# Redesigning a helical minibinder against the FAD assembly factor SdhE

Target, FAD assembly factor SdhE (Hyphomicrobiales): MQEQGDKKQQDNTAAAERRKRLVFRAWHRGIREMDLLLGCYADKHINTLDEEQLQALEHIMSYEDSDLLCFFMGEIAIPANIDHKLFHDILACRQRAE

Starting binder, 83 residues: MAERIRELRRLLNPNPEERLSEAELREFARRAGYEDELYRLMRKIENETISEEEARRFLRIFRGNFVLFIEFKREVLRRRRAQ

Predicted complex (target, then binder):
Amino acid sequence: MQEQGDKKQQDNTAAAERRKRLVFRAWHRGIREMDLLLGCYADKHINTLDEEQLQALEHIMSYEDSDLLCFFMGEIAIPANIDHKLFHDILACRQRAE
Amino acid sequence: MAERIRELRRLLNPNPEERLSEAELREFARRAGYEDELYRLMRKIENETISEEEARRFLRIFRGNFVLFIEFKREVLRRRRAQ
């Protein structure tokens, strides 16, 4: 019982650290407008995302700001390997946060 | 300063092939509630004549209107592609 509890606690701690790093990265991209867009989404949702959603968010955040701007503005088609629902949820979240 | 201006230009037109026209920039500025001032600032970004003080003013205005700009840009591009 103690070993399984310790493993779950250790896994939860590592997952919490991963989520904290993602929130930090979202707020510190360098372009204030992108920080606000991604950071607001991360602040609100990071703790409710499951593993697949976290991987999808990490993938989106792996792009340079210039590429993300093109995607958000519709100037370049969103790549198929970007989760389109997550991508649009990020944009919608900033509108509601006001 | 040259790098900052390039970042601002990318913010307005990440793909140079999809630049907004002067009329489209003016329309966005009008929707944001700053028609003449914001339009002038955006023109100075594109012409690379914007001062540091003007860039700070632009970013203050643009920050509150960034999502509006994204939606406006998408609207413009949808119209172009539907024609």

Every structure and every effect below was computed, not measured: each effect rests on how a structure prediction model scored the interface.

## Helix 4 and the N-terminal loop, facing target L69 to E75

The first candidate carried L11Y, N13Y, F69D and R81N. In the event of these four mutations, affinity for the target will probably decrease, so the starting design remained the template (the best design so far, on which each candidate is built). In the template, binder L11 on helix 1 met target L69, binder N13 in the following loop only grazed E75, F69 on helix 4 lay against M73, and the R81 side chain hydrogen-bonded to the backbone of G74. The variant's own placement was too uncertain to read new contacts. F69D probably hurt, since it puts a charge where a ring met greasy M73, but the four changes were not separated.

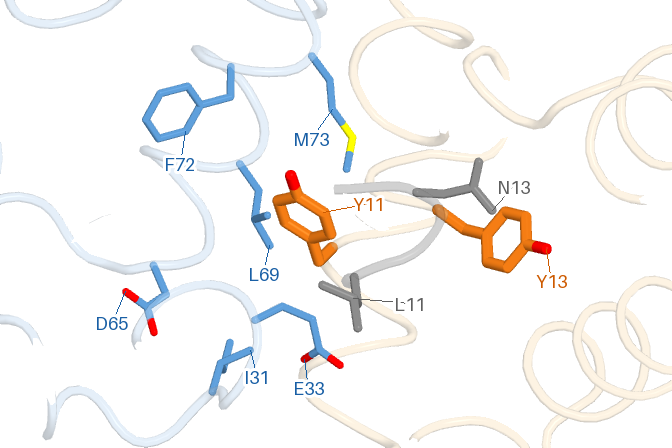
Close-up of L11Y and N13Y laid onto the earlier design's pose, with the old side chains in gray, the new ones in orange and target residues I31, E33, D65, L69, F72 and M73 in blue. Here and below, any dashes link polar atoms that lie close in one sampled model; a bond that most other predictions lack is treated as absent in the text.

Next came V67R, I70L, E71R and K73R, all on helix 4. The variant looks, by prediction, like a worse binder than the template, which was kept. Binder V67 had touched target R94 and Q95, I70 sat among F72, M73 and L91, E71 hydrogen-bonded to Q95, and K73 formed a salt bridge with E75. No reliable pose came back for the variant. One likely problem is charge: V67R brings a positive side chain up to the target's own R94.

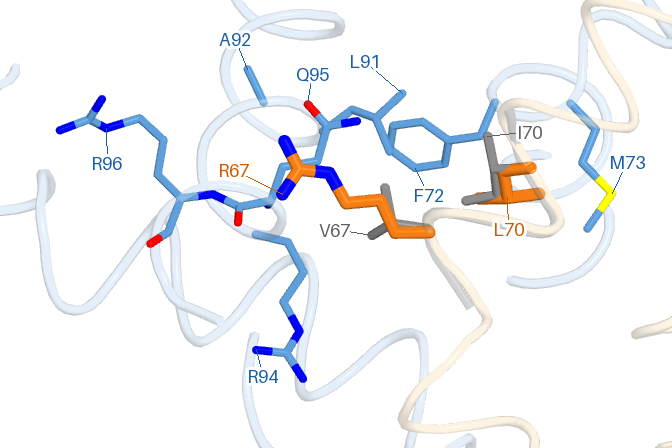
Close-up of I70L and V67R laid onto the earlier design's pose, with target residues F72, M73, L91, A92, R94, Q95 and R96.

E22A, F62L, E71D and R74Q vs. the template (predicted binding): advantage to the template, which stayed in place. Binder E22, on helix 2, had no lasting contact with the target. On helix 4, F62 covered target E33, E71 hydrogen-bonded to Q95, and R74 touched M73 while its side chain hydrogen-bonded to the backbone of F72. The new contacts could not be trusted. Aspartate keeps the charge of E71 but is shorter, so it may not have reached Q95 as well.

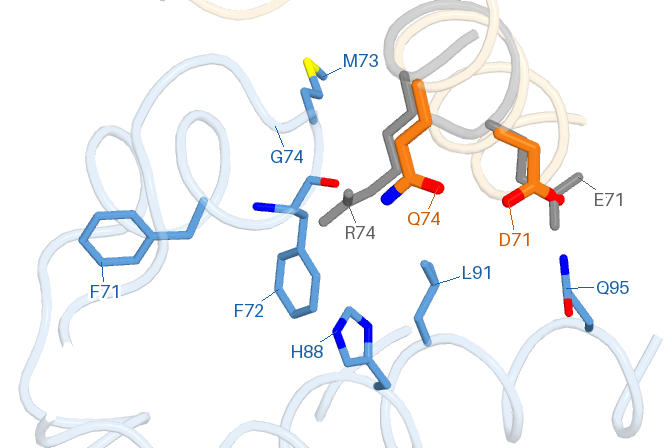
Close-up of R74Q and E71D laid onto the earlier design's pose, with target residues F71, F72, M73, G74, H88, L91 and Q95.

The following candidate paired R74Y with L77Y. In the event of both mutations, predicted affinity for the target will probably decrease, and the template was unchanged. In the template, binder R74 held the F72 backbone and lay on M73, while L77, about one helical turn further along, rested on target E75. The model gave no dependable pose for the two tyrosines. Tyrosine is bulky and lacks arginine's charge and flexibility, so it was probably a poor stand-in at 74, though L77Y may share the blame.

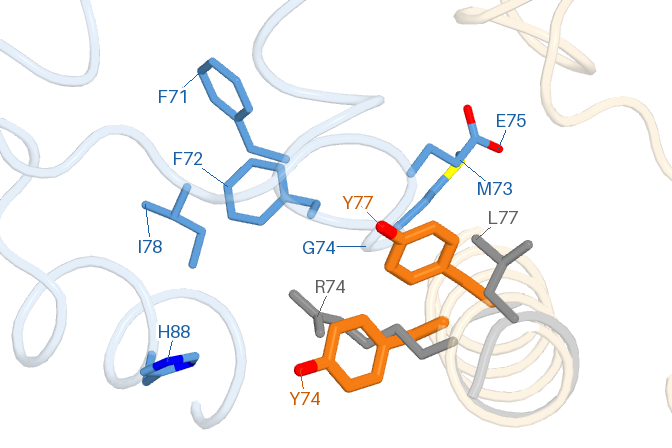
Close-up of R74Y and L77Y, with target residues F71, F72, M73, G74, E75, I78 and H88.

N13L was then combined with R74Q. This variant looks like a worse binder than the template in the prediction, and neither mutation was carried forward. Binder N13 had made only slight contact with target E75, so there was little to lose there. R74 had more at stake: its contact with M73 and its hydrogen bond to the F72 backbone. Glutamine is shorter and uncharged, which may have weakened that anchor, but the variant's pose was unclear and the pair was not split.

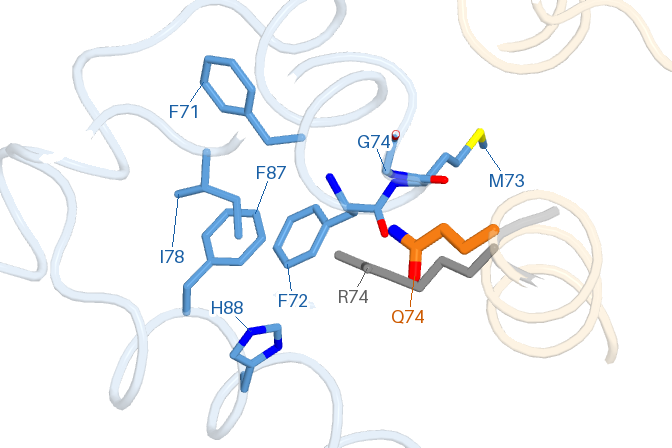
Close-up of R74Q laid onto the earlier design's pose, with target residues F71, F72, M73, G74, I78, F87 and H88.

## The far end of helix 4, around target G74 and E75

V67I and R81E vs. the template (predicted binding): advantage to the template, which carried on unchanged. Binder V67 touched target R94 and Q95, and isoleucine is only a slightly larger version of the same greasy side chain. R81E is the harsher change. The arginine had hydrogen-bonded to the backbone of G74, and glutamate reverses its charge right beside the target's acidic E75. Repulsion there is a reasonable guess, although the variant's placement was not reliable.

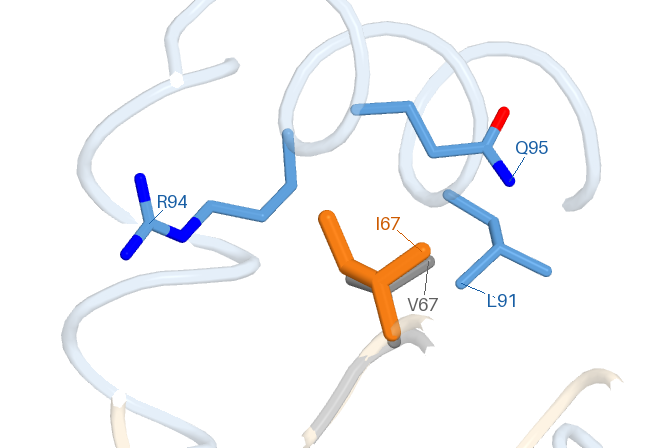
Close-up of V67I laid onto the earlier design's pose, with target residues L91, R94 and Q95.

The next candidate had K73P and L77I. In the event of these mutations, affinity for the target will probably decrease, according to the model, so the template held. Binder K73 touched target M73 and formed a salt bridge with E75, and L77 also lay against E75. Proline removes the positive charge and is a poor fit inside a helix, so K73P may well have bent or loosened helix 4. With no trustworthy pose, the part played by L77I is unknown.

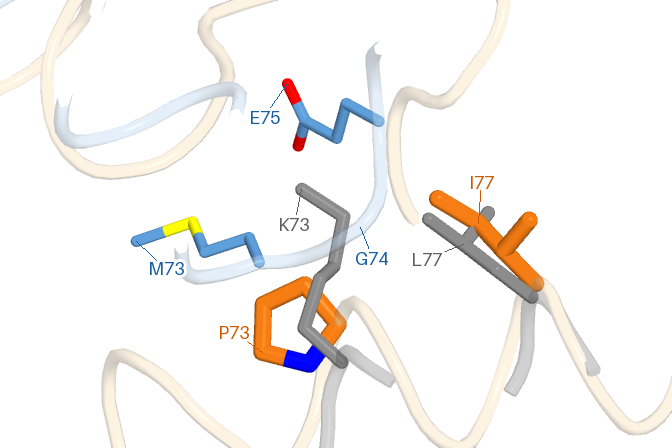
Close-up of K73P and L77I laid onto the earlier design's pose, with target residues M73, G74 and E75.

L77M came together with R81K. The variant looks like a worse binder than the template, again by prediction, and the template was retained. Binder L77 had rested on target E75, and the R81 side chain had hydrogen-bonded to the backbone of G74. Lysine keeps the positive charge but offers fewer hydrogen-bonding groups than arginine, which might explain some of the loss. The pose was too uncertain to check, and L77M could also have contributed.

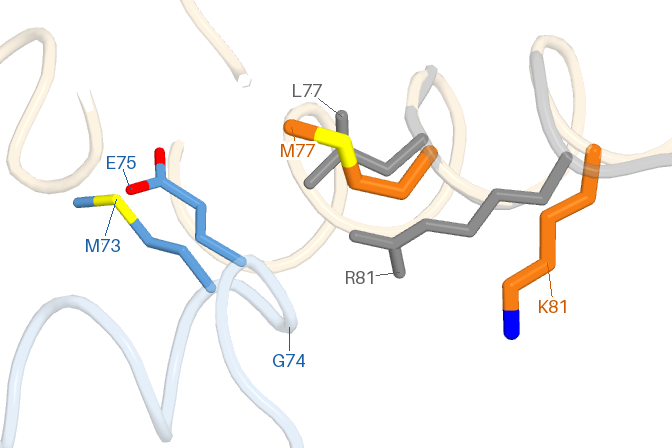
Close-up of L77M and R81K laid onto the earlier design's pose, with target residues M73, G74 and E75.

P14Y and E71N vs. the template (predicted binding): advantage to the template, so both mutations were dropped. Binder P14, in the loop after helix 1, touched target L69, C70, M73 and E75, while E71 hydrogen-bonded to Q95. Tyrosine is much larger than proline and may not have fitted among so many neighbors. The model did not settle on a pose, so the effect of E71N cannot be told apart.

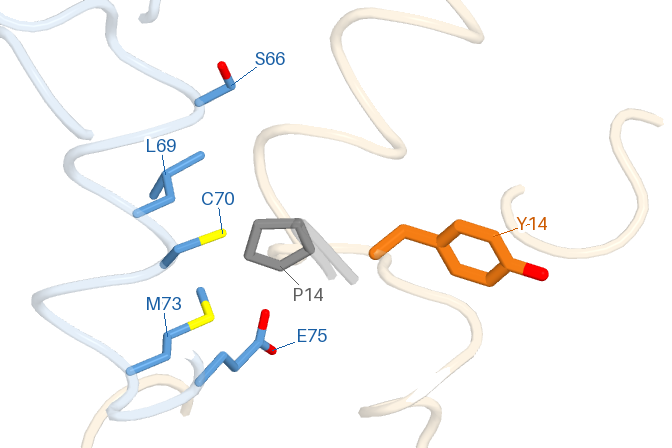
Close-up of P14Y laid onto the earlier design's pose, with target residues S66, L69, C70, M73 and E75.

E18L and L77V were tried next. In the event of the two together, predicted affinity for the target will probably increase, and by a large margin, so both entered the template. Binder residue 18, in the loop, touched target E75 before and after. Residue 77 kept its contact with E75 and gained one with G74, while binder N15 lost its contact with E75. E18L removes a negative charge facing the target's own glutamate, which probably helped. How much L77V added is unresolved.

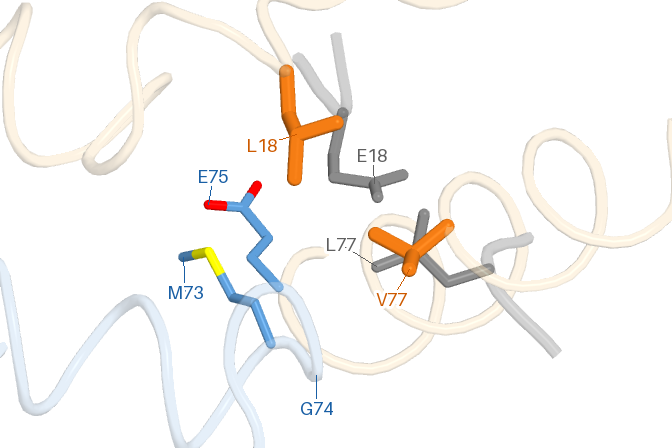
Close-up of L77V and E18L, with target residues M73, G74 and E75.

On this new template, R63V, F66L, K73L and R81Q were combined. The variant looks like a far worse binder than the template in the prediction, and none of the four was kept. Binder R63 had touched target L36 and used its backbone to hydrogen-bond to R94. F66 sat on E33 and L69, K73 paired with E75, and the R81 side chain now hydrogen-bonded to the backbone of E75. The variant's pose was unreliable. Losing two positive charges near E75 is a plausible cause, but not an isolated one.

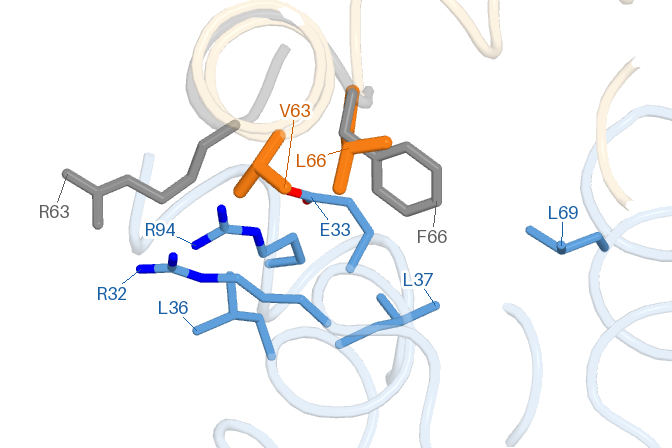
Close-up of R63V and F66L laid onto the earlier design's pose, with target residues R32, E33, L36, L37, L69 and R94.

## Helix 1 and the start of helix 4, near target I31 to L36

A2S, E7A, R10I and L59W vs. the template (predicted binding): advantage to the variant, and all four mutations joined the template. Binder residue 2 had no steady contact either way, and residue 7, on helix 1, stayed at the fringe of target G30 and I31. R10 had only brushed its neighbors, whereas I10 settled against I31 and S66. At the start of helix 4, W59 reached R32 and L36, where L59 had hardly met E33. Binder R63 also no longer sat close to the like-charged R32. The added greasy surface probably helped, with the credit shared.

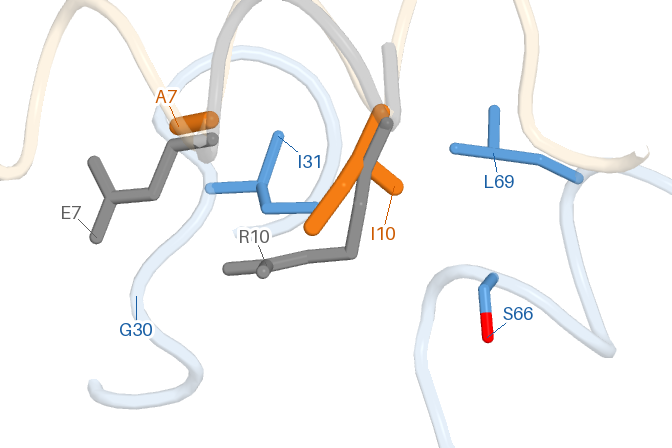
Close-up of R10I and E7A, with target residues G30, I31, S66 and L69.

L18E, F62K, E71Q and R74L followed. In the event of these mutations, affinity for the target will probably decrease, and the modelled drop was large, so the template stood. Binder L18 had lain on target E75, F62 on E33 and R74 on M73, with the arginine also holding the F72 backbone. E71 was by now only slightly in touch with Q95. L18E restores the like charge opposite E75, a likely handicap, but R74L also removes a hydrogen-bonding side chain, and no solid pose was available to weigh them.

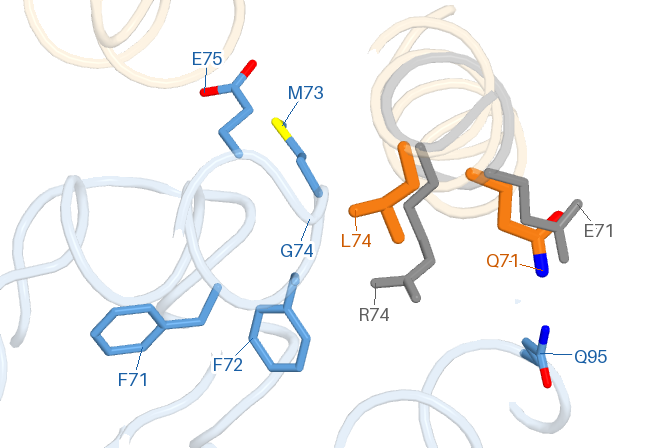
Close-up of R74L and E71Q laid onto the earlier design's pose, with target residues F71, F72, M73, G74, E75 and Q95.

R9K on helix 1 and Y39F on helix 3 made up the next candidate. The variant looks like a better binder than the template, as predicted, and both mutations were carried forward. Neither binder residue had a steady contact with the target before or after. Both swaps are conservative: lysine keeps arginine's positive charge, and phenylalanine keeps tyrosine's ring. The contacts do not explain the gain.

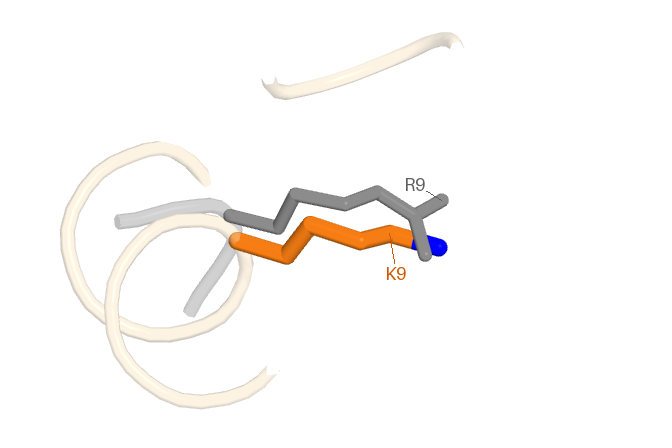
Close-up of R9K, which has no target residue close enough to be drawn.

## Helices 1 and 4 together, from target G30 to E98

A7H, G64A, L68M and F69M vs. the template (predicted binding): a large advantage to the template, which was left alone. The H7 side chain gained a hydrogen bond to the backbone of target G30. Against that, binder M69 hardly met M73, residues 64 and 68 lost their slight contacts with E98, and F66 no longer touched L37. Methionine has no ring to lay on M73, so F69M may have cost more than H7 gained, though the set was tested only as a whole.

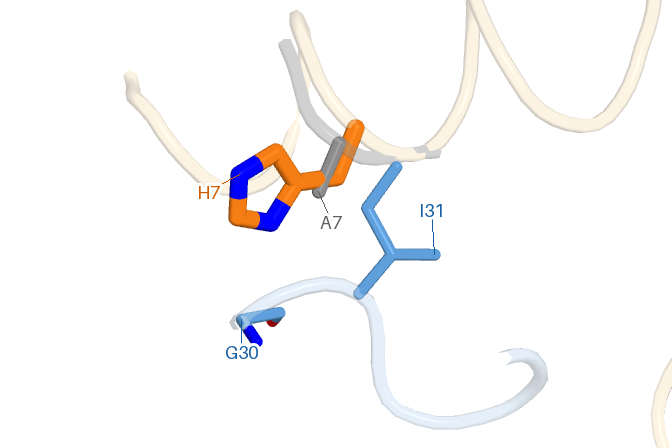
Close-up of A7H, with target residues G30 and I31.

Then came L18N with F66Y. In the event of this pair, predicted affinity for the target will probably decrease, by a large amount, and the template did not change. Binder N18 still touched target E75. Y66 kept E33 and L37 but lost L69, along with the hydrogen bond its backbone had made to E98. Tyrosine's added hydroxyl is polar and may sit badly beside a leucine. L18N also swaps a greasy side chain for a polar one, so the blame stays shared.

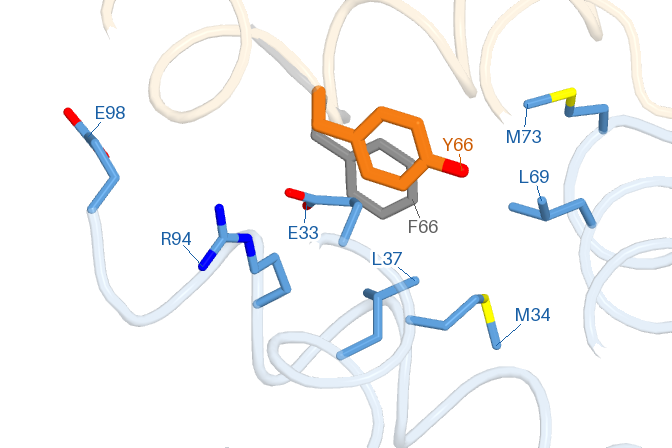
Close-up of F66Y, with target residues E33, M34, L37, L69, M73, R94 and E98.

A7S, N15L, F69Y and R74Y were combined next. The variant looks like a far worse binder than the template in the prediction, so the template survived. Here the binder sat differently on the target. L15 moved onto target A92, Q95 and R96, Y74 turned up against R94, S7 made slight contact with G74, and Y69 lost the target altogether. With F69 and R74 both replaced, the original placement may have lost its anchors, but a shifted pose makes residue-by-residue comparison unsafe.

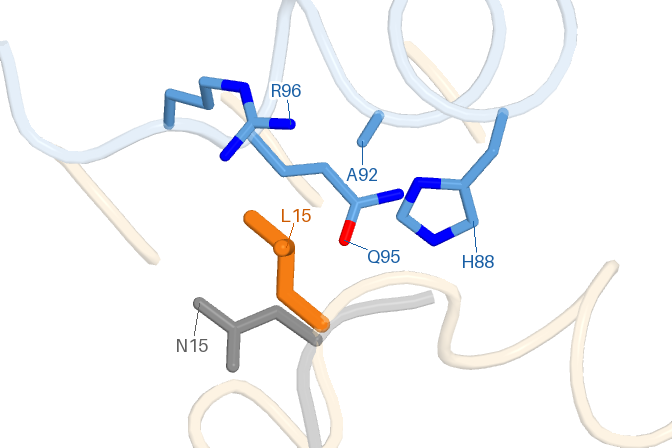
Close-up of N15L, with the old binder laid onto the new pose and target residues H88, A92, Q95 and R96.

I10V and V67G vs. the template (predicted binding): advantage to the template, and neither was adopted. Binder V10 kept the contacts I10 had made with target I31 and S66. G67 kept only a trace of R94, losing Q95, E98 and the hydrogen bond from its backbone to E98. Nearby, the R63 backbone let go of R94, and F66 lost L37. Glycine has no side chain to cover the target and loosens helices, so V67G is the likelier culprit, though not a proven one.

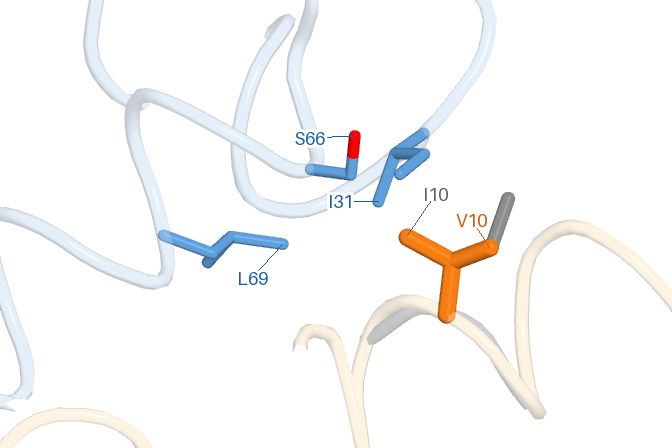
Close-up of I10V, with target residues I31, S66 and L69.

The last candidate joined L11Q to V67I. In the event of both, affinity for the target will probably stay put, according to the model, so the template was not replaced. Binder Q11 lost target L69 but kept I31 and E33, and its side chain gained a hydrogen bond to the backbone of E33. I67 kept the contacts of V67 and added L91, while F66 lost L37. Gains and losses may simply have balanced.

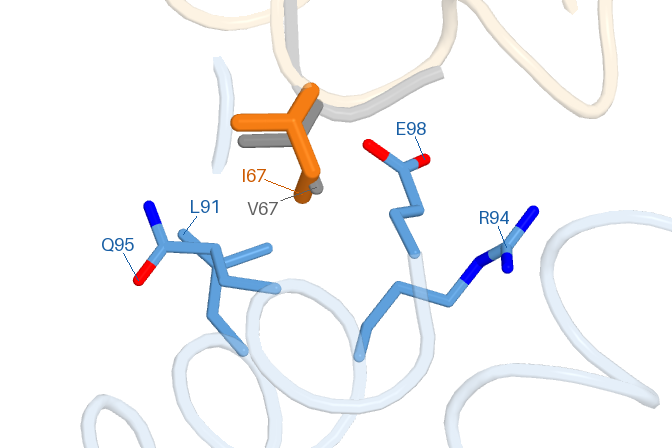
Close-up of V67I, with target residues L91, R94, Q95 and E98.

The best design overall was therefore the template that included R9K and Y39F. It carries A2S, E7A, R9K, R10I, E18L, Y39F, L59W and L77V, and is predicted to bind far better than the starting design.

Final binder: MSERIRALKILLNPNPELRLSEAELREFARRAGYEDELFRLMRKIENETISEEEARRFWRIFRGNFVLFIEFKREVVRRRRAQ

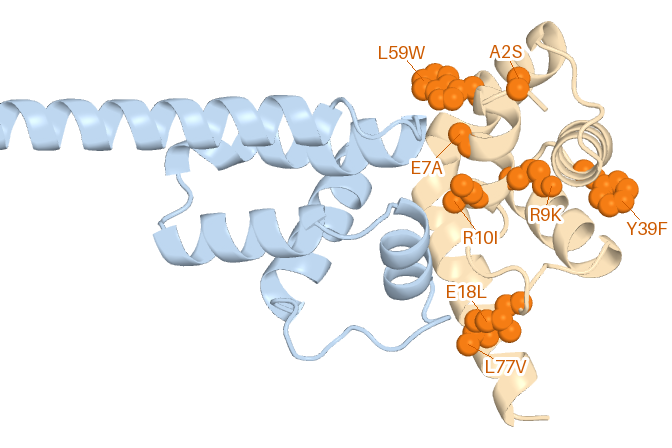
The whole final complex, with the target in pale blue, the binder in pale orange and the side chains that differ from the start as orange spheres.

## What this target wants from a binder

The predictions favor a helix 4 that is greasy in the middle and positively charged toward its far end. Phenylalanine is favored at binder 66 and 69, against target L37, L69 and M73: leucine and tyrosine at 66, and aspartate, methionine and tyrosine at 69, all came in losing sets. Position 67 suits valine, and isoleucine was tolerated in the later template, while arginine and glycine fared badly in company.

Near target F72 to E75, the predictions favor keeping K73, R74 and R81. Every replacement tried there lost, though always alongside other mutations. At position 18, leucine is favored over glutamate or asparagine, and an acid facing E75 is best avoided. Valine at 77 came with a large gain, but only together with E18L.

On the other side, I10 and W59 offer greasy surface to target I31 and L36, and arrived together in an improved design. Position 11 seems to accept leucine or glutamine. Finally, R9K and Y39F are a reminder that a predicted gain can come from residues that never touch the target, for reasons the contacts do not show.